# Fitting an antibody Fv to ribosomal protein S19

The site on 40S ribosomal protein S19 from Euryarchaeota posed a mixed chemical problem. Its helices and loops set leucine, isoleucine and proline among polar and charged side chains, so a binder had to cover nonpolar surface without leaving buried polar groups unpaired. Nothing was measured in a lab: structures and outcomes alike were computed.

Target sequence: MQKRQIDIVKNHILRRFLNKTMIGMNYVNRQNIHVKKIGGDIVQKAIDELIKDGFLETHHKDCISINPRMLKSIGEHLEKS

Starting Fv: VH: QVQLQESGPGLVKPSETLSLTCTVSGFSVSDYDLHWVRQAPGKGLEWLGVIEEDGNTNYNTPFTSRLTISVDTSKNQFSLKLSSVTAADTAVYYCARQDMGPLDHWGQGTLVTVSS VL: EIVLTQSPDFQSVTPKEKVTITCRASQSVGYSLHWYQQKPDQSPKLLIKHVAILASGIPSRFSGSGSGTDFTLTINSLEAEDAATYYCQQSNSDIQTFGQGTKLEIK

This is the structural model for those sequences.
Amino acid sequence: MQKRQIDIVKNHILRRFLNKTMIGMNYVNRQNIHVKKIGGDIVQKAIDELIKDGFLETHHKDCISINPRMLKSIGEHLEKS
Amino acid sequence: QVQLQESGPGLVKPSETLSLTCTVSGFSVSDYDLHWVRQAPGKGLEWLGVIEEDGNTNYNTPFTSRLTISVDTSKNQFSLKLSSVTAADTAVYYCARQDMGPLDHWGQGTLVTVSS
Amino acid sequence: EIVLTQSPDFQSVTPKEKVTITCRASQSVGYSLHWYQQKPDQSPKLLIKHVAILASGIPSRFSGSGSGTDFTLTINSLEAEDAATYYCQQSNSDIQTFGQGTKLEIK
């Protein structure tokens, strides 16, 4: 089964956030998120999907972090990938 | 299969430089944050430092002047150098990989003794 | 530096009993607290990541809880193979640290 390009970007963002401890109140401005060789439009769309999935939560409109209640689900999701 | 293996001299003289290499397989050293941790005989774990996938390093405060962690991507290895050693640096040294936050894989450890 | 203080340092436990080990951080580490098991003459092994998530292959009798500064590792029904030293570790700061360890022995 062929993976969507945006799903690869979403997983990269999640792994980066876990390694950099961007969880709960340790949030970052979404405009500062860059992925090599990926356009900003795709990165922001991936972030929107991660928020819709419940994996990311928002702070102060433009800031994001991993939703701590979803840590287990995120881990299971990434191990399948 | 993910594996890490420490290698280097088991005996180092005081004031000299302790030098260790971690050889990895099943992943690329350029894709993960890579750590050194040590454990003095009968004691607990002591974090030494990390080299991140972008080459940035962070060292535990007591070691900032003596410790260097580096990577050799062509050999799929990363290394530790600890200068000006004393008997207090006698320990088992572990290399470890960070994935999704914690240290998910560890080497078997190698004992380094600092003695005249 | 974030100091992690574990309690107790040592505990002798009867099989099938519940064991709790605490880890207290000198300042908040958020959810970036992990637990490792180390058996004699072995490398540490990851048990629990991010407070409460079991690592792959870890039996369900292990669990973790807590947040911020106060964390607990629980072994719900101790098995003989669980005799080991347990360490908490925080990865919240650029300088990572381990607790001093808790040694569990079987009565």
């Amino acid at each position: 089964m062929q993976k969507r390009q945006i799903d690869i970007v979403k997983n990269h963002i999640l792994r980066r956030f876990l390694n950099k401890t961007m969880i709960g109140m340790n949030y970052v401005n979404r405009q500062n998120i860059h992925v090599k060789k990926i356009g900003g439009d795709i990165v922001q769309k991936a972030i929107d999907e991660l928020i819709k999935d419940g994996f990311l939560e928002t702070h102060h409109k433009d800031c994001i972090s991993i939703n701590p209640r979803m840590l287990k689900s995120i881990g299971e999701h990434l191990e399948k990938s | 299969q993910v594996q890490l293996q420490e290698s280097g001299p088991g005996l180092v003289k005081p004031s000299e430089t302790l030098s260790l290499t971690c050889t990895v397989s099943g992943f690329s050293v350029s894709d993960y944050d890579l750590h050194w941790v040590r454990q003095a005989p009968g004691k607990g774990l002591e974090w030494l430092g990390v080299i991140e996938e972008d080459g940035n390093t962070n060292y535990n405060t007591p070691f900032t002047s003596r410790l260097t962690i580096s990577v050799d991507t062509s050999k799929n290895q990363f290394s530790l150098k600890l200068s000006s050693v004393t008997a207090a640096d006698t320990a088992v040294y572990y290399c470890a990989r960070q994935d999704m936050g914690p240290l998910d894989h560890w080497g078997q450890g190698t004992l380094v003794t600092v003695s005249s | 530096e974030i100091v992690l203080t574990q309690s107790p340092d040592f505990q002798s436990v009867t099989p099938k009993e519940k064991v709790t080990i605490t880890c207290r951080a000198s300042q908040s580490v958020g959810y970036s607290l992990h637990w490792y098991q180390q058996k004699p003459d072995q490398s540490p092994k990851l048990l629990i990541k991010h407070v409460a998530i079991l690592a792959s292959g870890i039996p369900s009798r292990f669990s973790g809880s807590g947040s911020g500064t106060d964390f607990t590792l629980t072994i719900n029904s101790l098995e003989a193979e669980d005799a080991a030293t347990y360490y908490c570790q925080q990865s919240n700061s650029d300088i990572q640290t381990f607790g001093q360890g808790t040694k569990l022995e079987i009565k």

Binder residues are marked HC (heavy chain) or LC (light chain), and unmarked residues belong to the target. Numbering is sequential along each chain.

At the start, HC Glu52, HC Asp99 and LC Lys49 formed salt bridges with Lys20, Arg15 and Glu79, respectively. HC Met100 lay against Arg15, Leu18 and Leu78, while LC Tyr31, LC His50 and LC Ile53 gathered around Leu71.

## Round 1

The interface after HC D99Q/G101L was predicted to be far less stable. In CDR-H3, HC Asp99 had paired with Arg15, and the HC Gly101 backbone had hydrogen-bonded to Asn19. The variant could not be placed reliably on the target. Lost charge or added bulk may have been responsible.

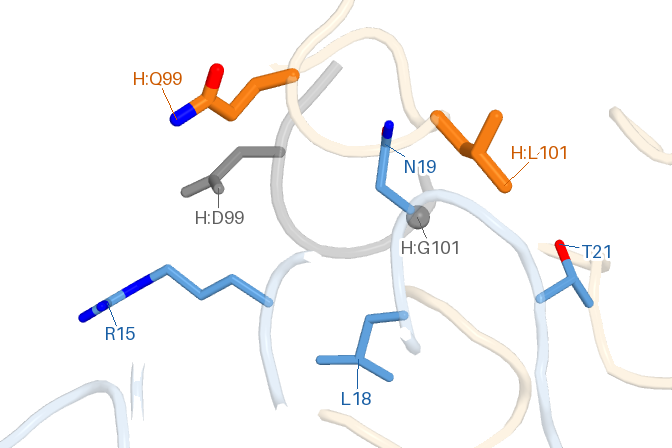
HC D99Q/G101L near Arg15, Leu18, Asn19 and Thr21, with old side chains gray, new ones orange and target residues blue. Each close-up shows one of several predicted models, with close polar atoms joined by dashes; the text follows the consensus of the predictions, so the two can differ.

## Round 2

The binder was changed by LC N92Y, and predicted binding improved. In CDR-L3, asparagine had only grazed Thr21, whereas tyrosine rested against it, plausibly covering more of its methyl group. Although LC His50 lost contact with Leu18, this became the working design.

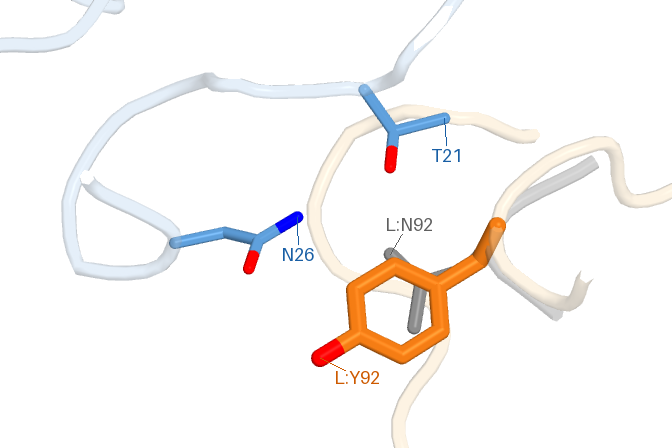
LC N92Y with Thr21 and Asn26.

## Round 3

When HC D33G/G101A went in, predicted affinity fell. Glycine at HC 33 gave up a salt bridge to Arg16, and alanine at HC 101 traded the backbone hydrogen bond to Asn19 for glancing contacts. The binder shifted and also lost the bridge from HC Glu52 to Lys20. Either substitution could have unsettled it.

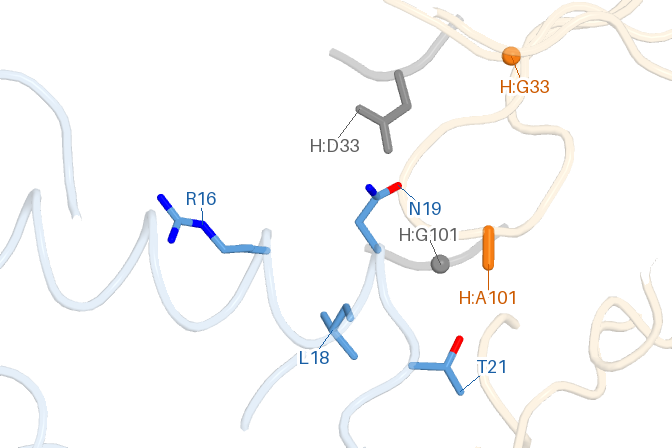
HC D33G/G101A with Arg16, Leu18, Asn19 and Thr21.

## Round 4

The outcome of HC Q98H was a large loss of predicted binding. Glutamine had lain against Asn19 and hydrogen-bonded to its backbone. With histidine, no dependable arrangement emerged, perhaps because a rigid ring could not reproduce the flexible amide's reach.

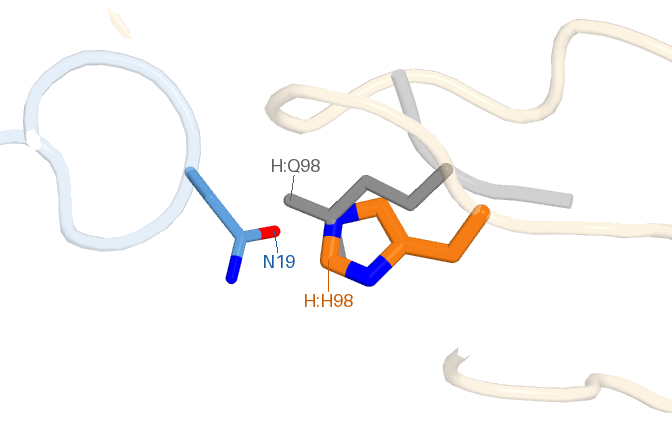
HC Q98H beside Asn19.

## Round 5

LC S32I/I53V greatly weakened modelled binding. Isoleucine at LC 32 reached Ile23 as well as Thr21, while neighbouring LC Tyr31 lost Ile23, suggesting competition for space. Valine at LC 53 kept Lys72 but exchanged Leu71 for Gly75. The two effects could not be separated.

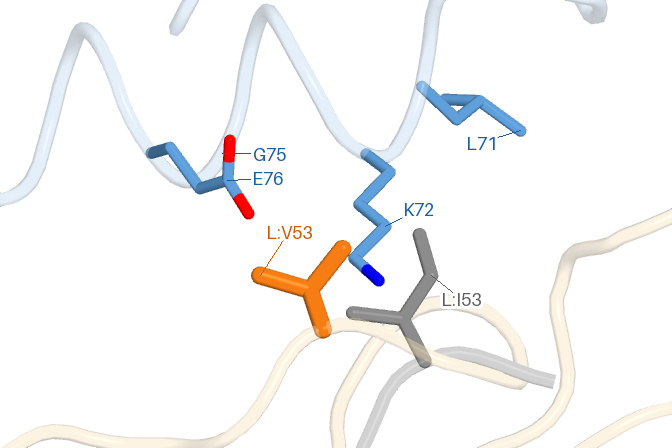
LC I53V with Leu71, Lys72, Gly75 and Glu76.

## Round 6

The model suggested that LC G30S severely hindered recognition. Glycine had made no lasting contact, and serine merely brushed Thr21 and Ile23. Meanwhile, LC His50 switched from Leu71 to Leu18. These small changes did not readily explain so large a loss.

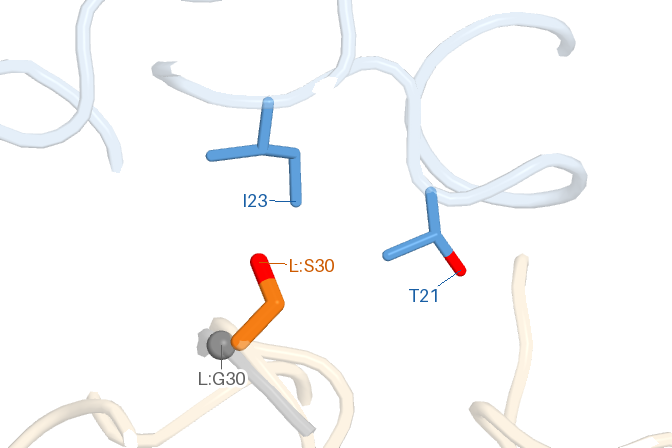
LC G30S with Thr21 and Ile23.

## Round 7

The interface after HC E53H with LC H50I was computed to be much less stable. Histidine at HC 53 lost glutamate's salt bridge to Arg16, and isoleucine at LC 50 met Leu18 instead of Leu71. The binder moved, also breaking its bridges to Arg15 and Lys20, so the disturbance spread beyond both sites.

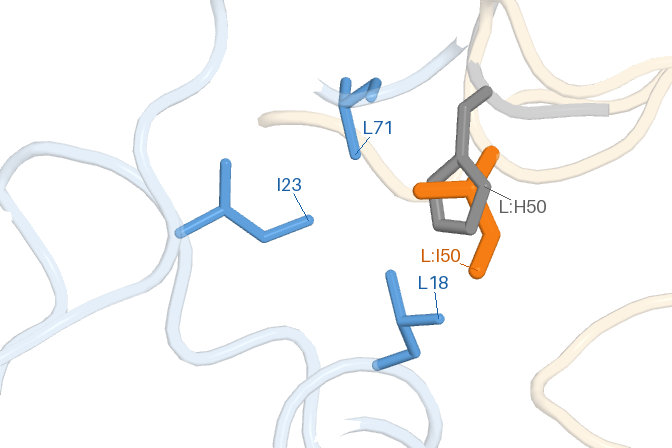
LC H50I with Leu18, Ile23 and Leu71.

## Round 8

The binder received LC Q96K, and predicted binding was impaired. Neither side chain held steadily to the target, yet HC Glu52 lost Lys20 and HC Met100 lost Leu78. New hydrogen bonds to Leu18 and Asn19 apparently did not compensate. The added charge may have acted indirectly.

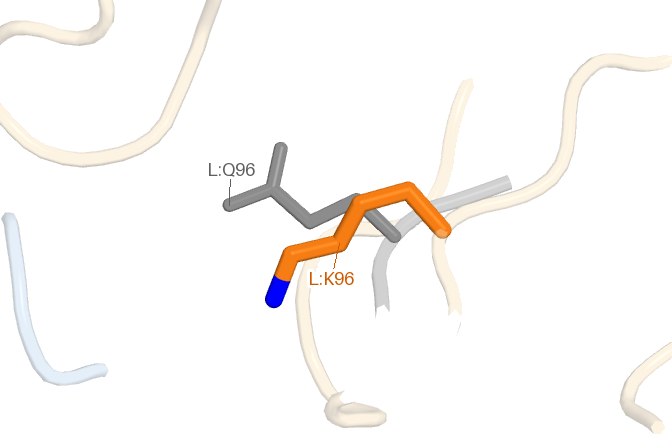
Close-up of LC Q96K.

## Round 9

With LC G30S/H50F in the binder, predicted affinity rose. In CDR-L2, histidine had touched only Leu71, whereas phenylalanine spanned Leu18, Ile23 and Leu71. LC Ser30 just skimmed Ile23. Because LC G30S alone had hurt the same working design, the gain pointed to phenylalanine, whose nonpolar ring plausibly suited this aliphatic cluster. Both substitutions were carried forward.

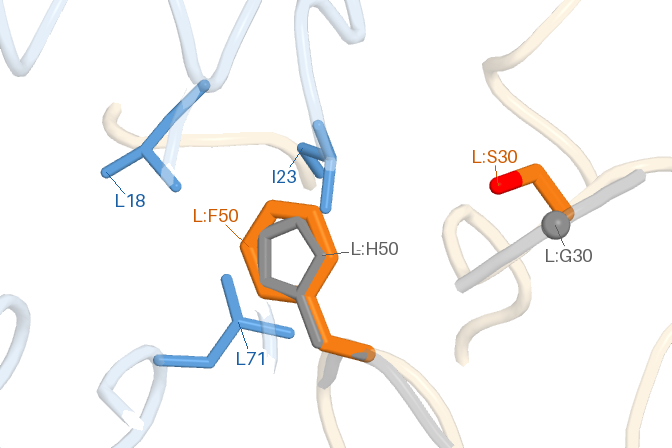
LC G30S/H50F with Leu18, Ile23 and Leu71.

## Round 10

The result of LC Y31R/Y92L was a loss of computed binding. LC Tyr31 had covered Ile23, Pro68 and Leu71, but arginine scarcely reached Leu71. Leucine at LC 92 loosened the contact with Thr21. Replacing a ring with a charge over nonpolar surface was a plausible cost, though it was not tested alone.

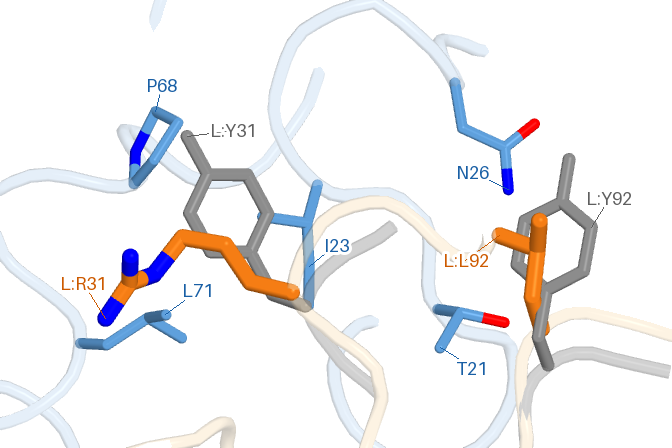
LC Y31R/Y92L with Thr21, Ile23, Asn26, Pro68 and Leu71.

## Round 11

HC D33Y with LC S91L strengthened predicted binding. In CDR-H1, tyrosine gave up aspartate's bridge to Arg16 and settled against Asn19 and Lys20. HC Glu53 also released Arg16. Leucine at LC 91, like serine, made only faint contact. The ring's packing may have outweighed the lost ion pairs, but neither substitution was isolated. Both entered the working design.

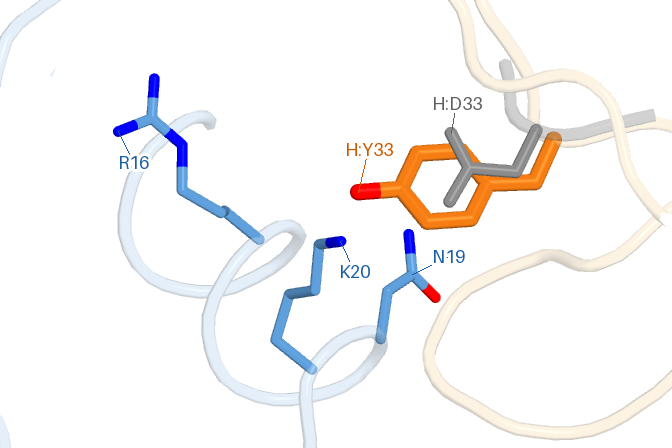
HC D33Y with Arg16, Asn19 and Lys20.

## Round 12

The model indicated that LC S32N hindered recognition. Asparagine kept serine's packing and hydrogen bond with Thr21, and LC Leu91 gained a backbone hydrogen bond there. The contacts did not explain the decline.

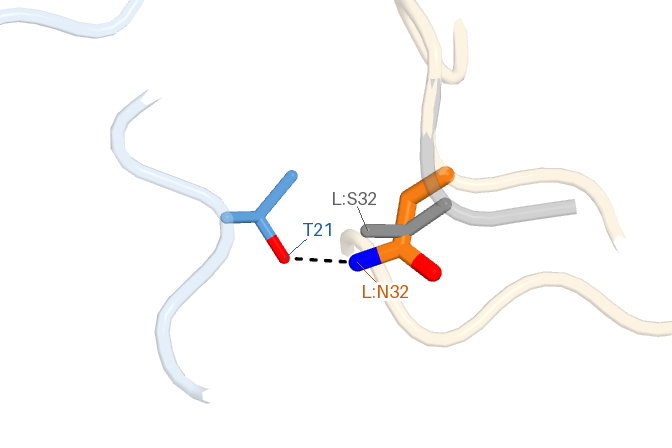
LC S32N beside Thr21.

## Round 13

The interface after LC Y92L was predicted to be about as stable as before. Leucine took over tyrosine's packing against Thr21, although LC Ser32 lost its hydrogen bond. This tolerance hinted that LC Y31R had driven the loss in round 10, albeit in a different background. Tyrosine was retained.

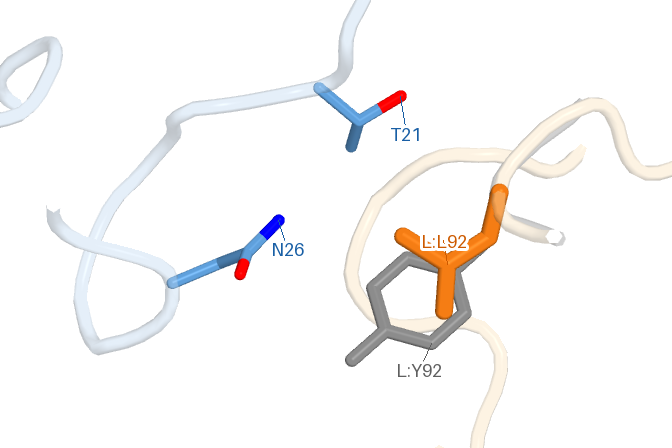
LC Y92L with Thr21 and Asn26.

## Round 14

The binder was altered by LC S32K, and a steep drop in predicted binding followed. Lysine hydrogen-bonded to the Thr21 backbone and extended to Ile23, but LC Tyr92 lost Thr21 and HC Tyr33 lost Lys20. Together with isoleucine and asparagine, it suggested little room for anything larger than serine.

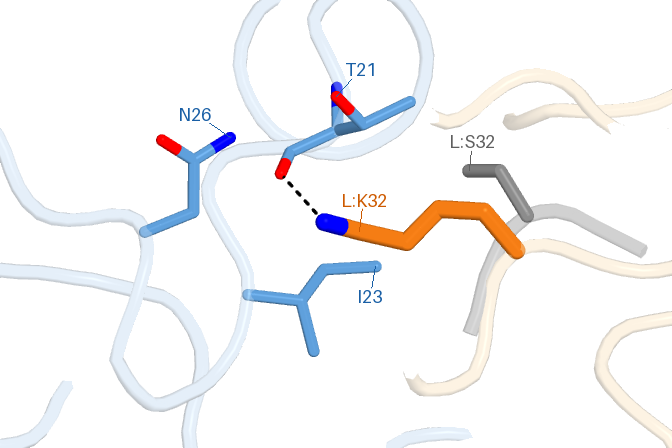
LC S32K with Thr21, Ile23 and Asn26.

## Round 15

When LC K49V was introduced, predicted affinity held. This framework substitution removed the salt bridge to Glu79 and added no contact. The ion pair may have done little more than repay the cost of shedding water. The working design kept lysine.

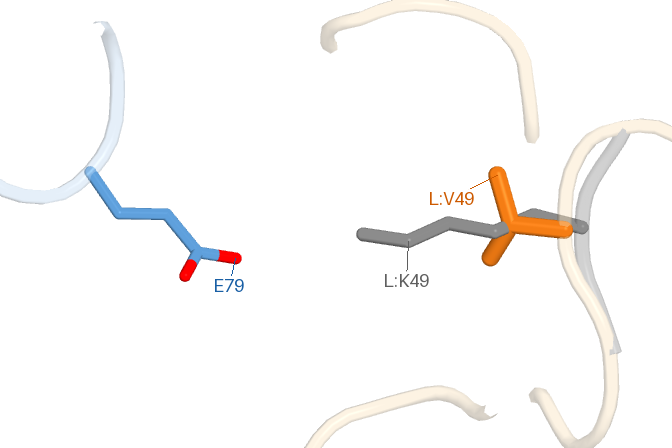
LC K49V beside Glu79.

## Round 16

The outcome of HC E52L with LC F50N was a large loss of modelled binding. Leucine at HC 52 abandoned the bridge to Lys20. Asparagine at LC 50 lost Leu71 and only grazed Leu18 and Ile23. Each seemed mismatched, one nonpolar opposite a charge and the other polar opposite hydrocarbon, but their shares were unknown.

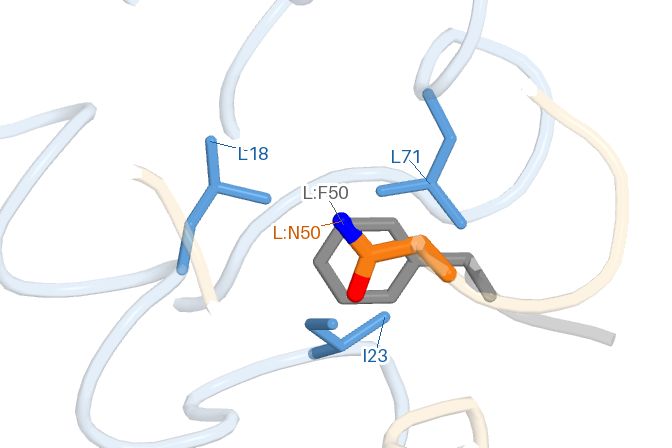
LC F50N with Leu18, Ile23 and Leu71.

## Round 17

HC Q98G with LC L91G sharply weakened predicted binding. Glycine at HC 98 lost the packing against Asn19, LC 91 stayed in marginal contact with Thr21, and HC Tyr33 came away from Lys20. Removing two side chains may have left the loops poorly supported.

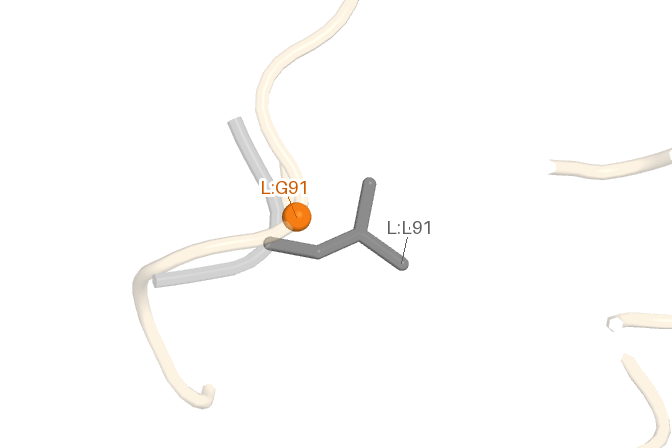
Close-up of LC L91G.

## The final design

The best design came from round 11 and carried HC D33Y and LC G30S/H50F/S91L/N92Y. It was predicted to bind far better than the starting Fv, with a confidently modelled interface.

Final Fv: VH: QVQLQESGPGLVKPSETLSLTCTVSGFSVSDYYLHWVRQAPGKGLEWLGVIEEDGNTNYNTPFTSRLTISVDTSKNQFSLKLSSVTAADTAVYYCARQDMGPLDHWGQGTLVTVSS VL: EIVLTQSPDFQSVTPKEKVTITCRASQSVSYSLHWYQQKPDQSPKLLIKFVAILASGIPSRFSGSGSGTDFTLTINSLEAEDAATYYCQQLYSDIQTFGQGTKLEIK

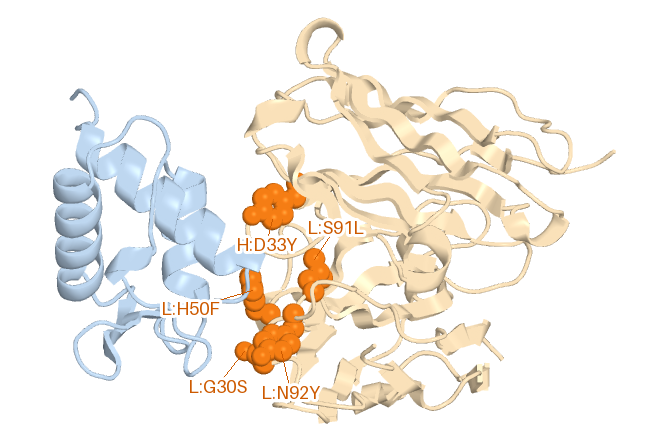
The whole final complex, with the target pale blue, the binder pale orange and side chains that differ from the start as orange spheres.

## What the target wants

The predictions favored aromatic cover for the nonpolar patch: LC Phe50 across Leu18, Ile23 and Leu71, and LC Tyr31 across Ile23, Pro68 and Leu71. Beside Thr21, they preferred a small serine at LC 32 and accepted either tyrosine or leucine at LC 92.

Around Asn19, they favored glutamine at HC 98 and, on evidence from paired substitutions, glycine at HC 101 and tyrosine at HC 33 alongside leucine at LC 91. HC Met100 contacted Arg15, Leu18 and Leu78 but was never varied. Every improved design kept HC Glu52 opposite Lys20 and HC Asp99 opposite Arg15, whereas the bridges to Arg16 and Glu79 appeared dispensable.

The predictions argued against enlarging LC 32, placing lysine at LC 96, or introducing LC Ser30 while LC 50 remained histidine. Less directly, they also disfavored adding bulk at HC 101 and replacing the rings over the nonpolar patch with polar or charged side chains.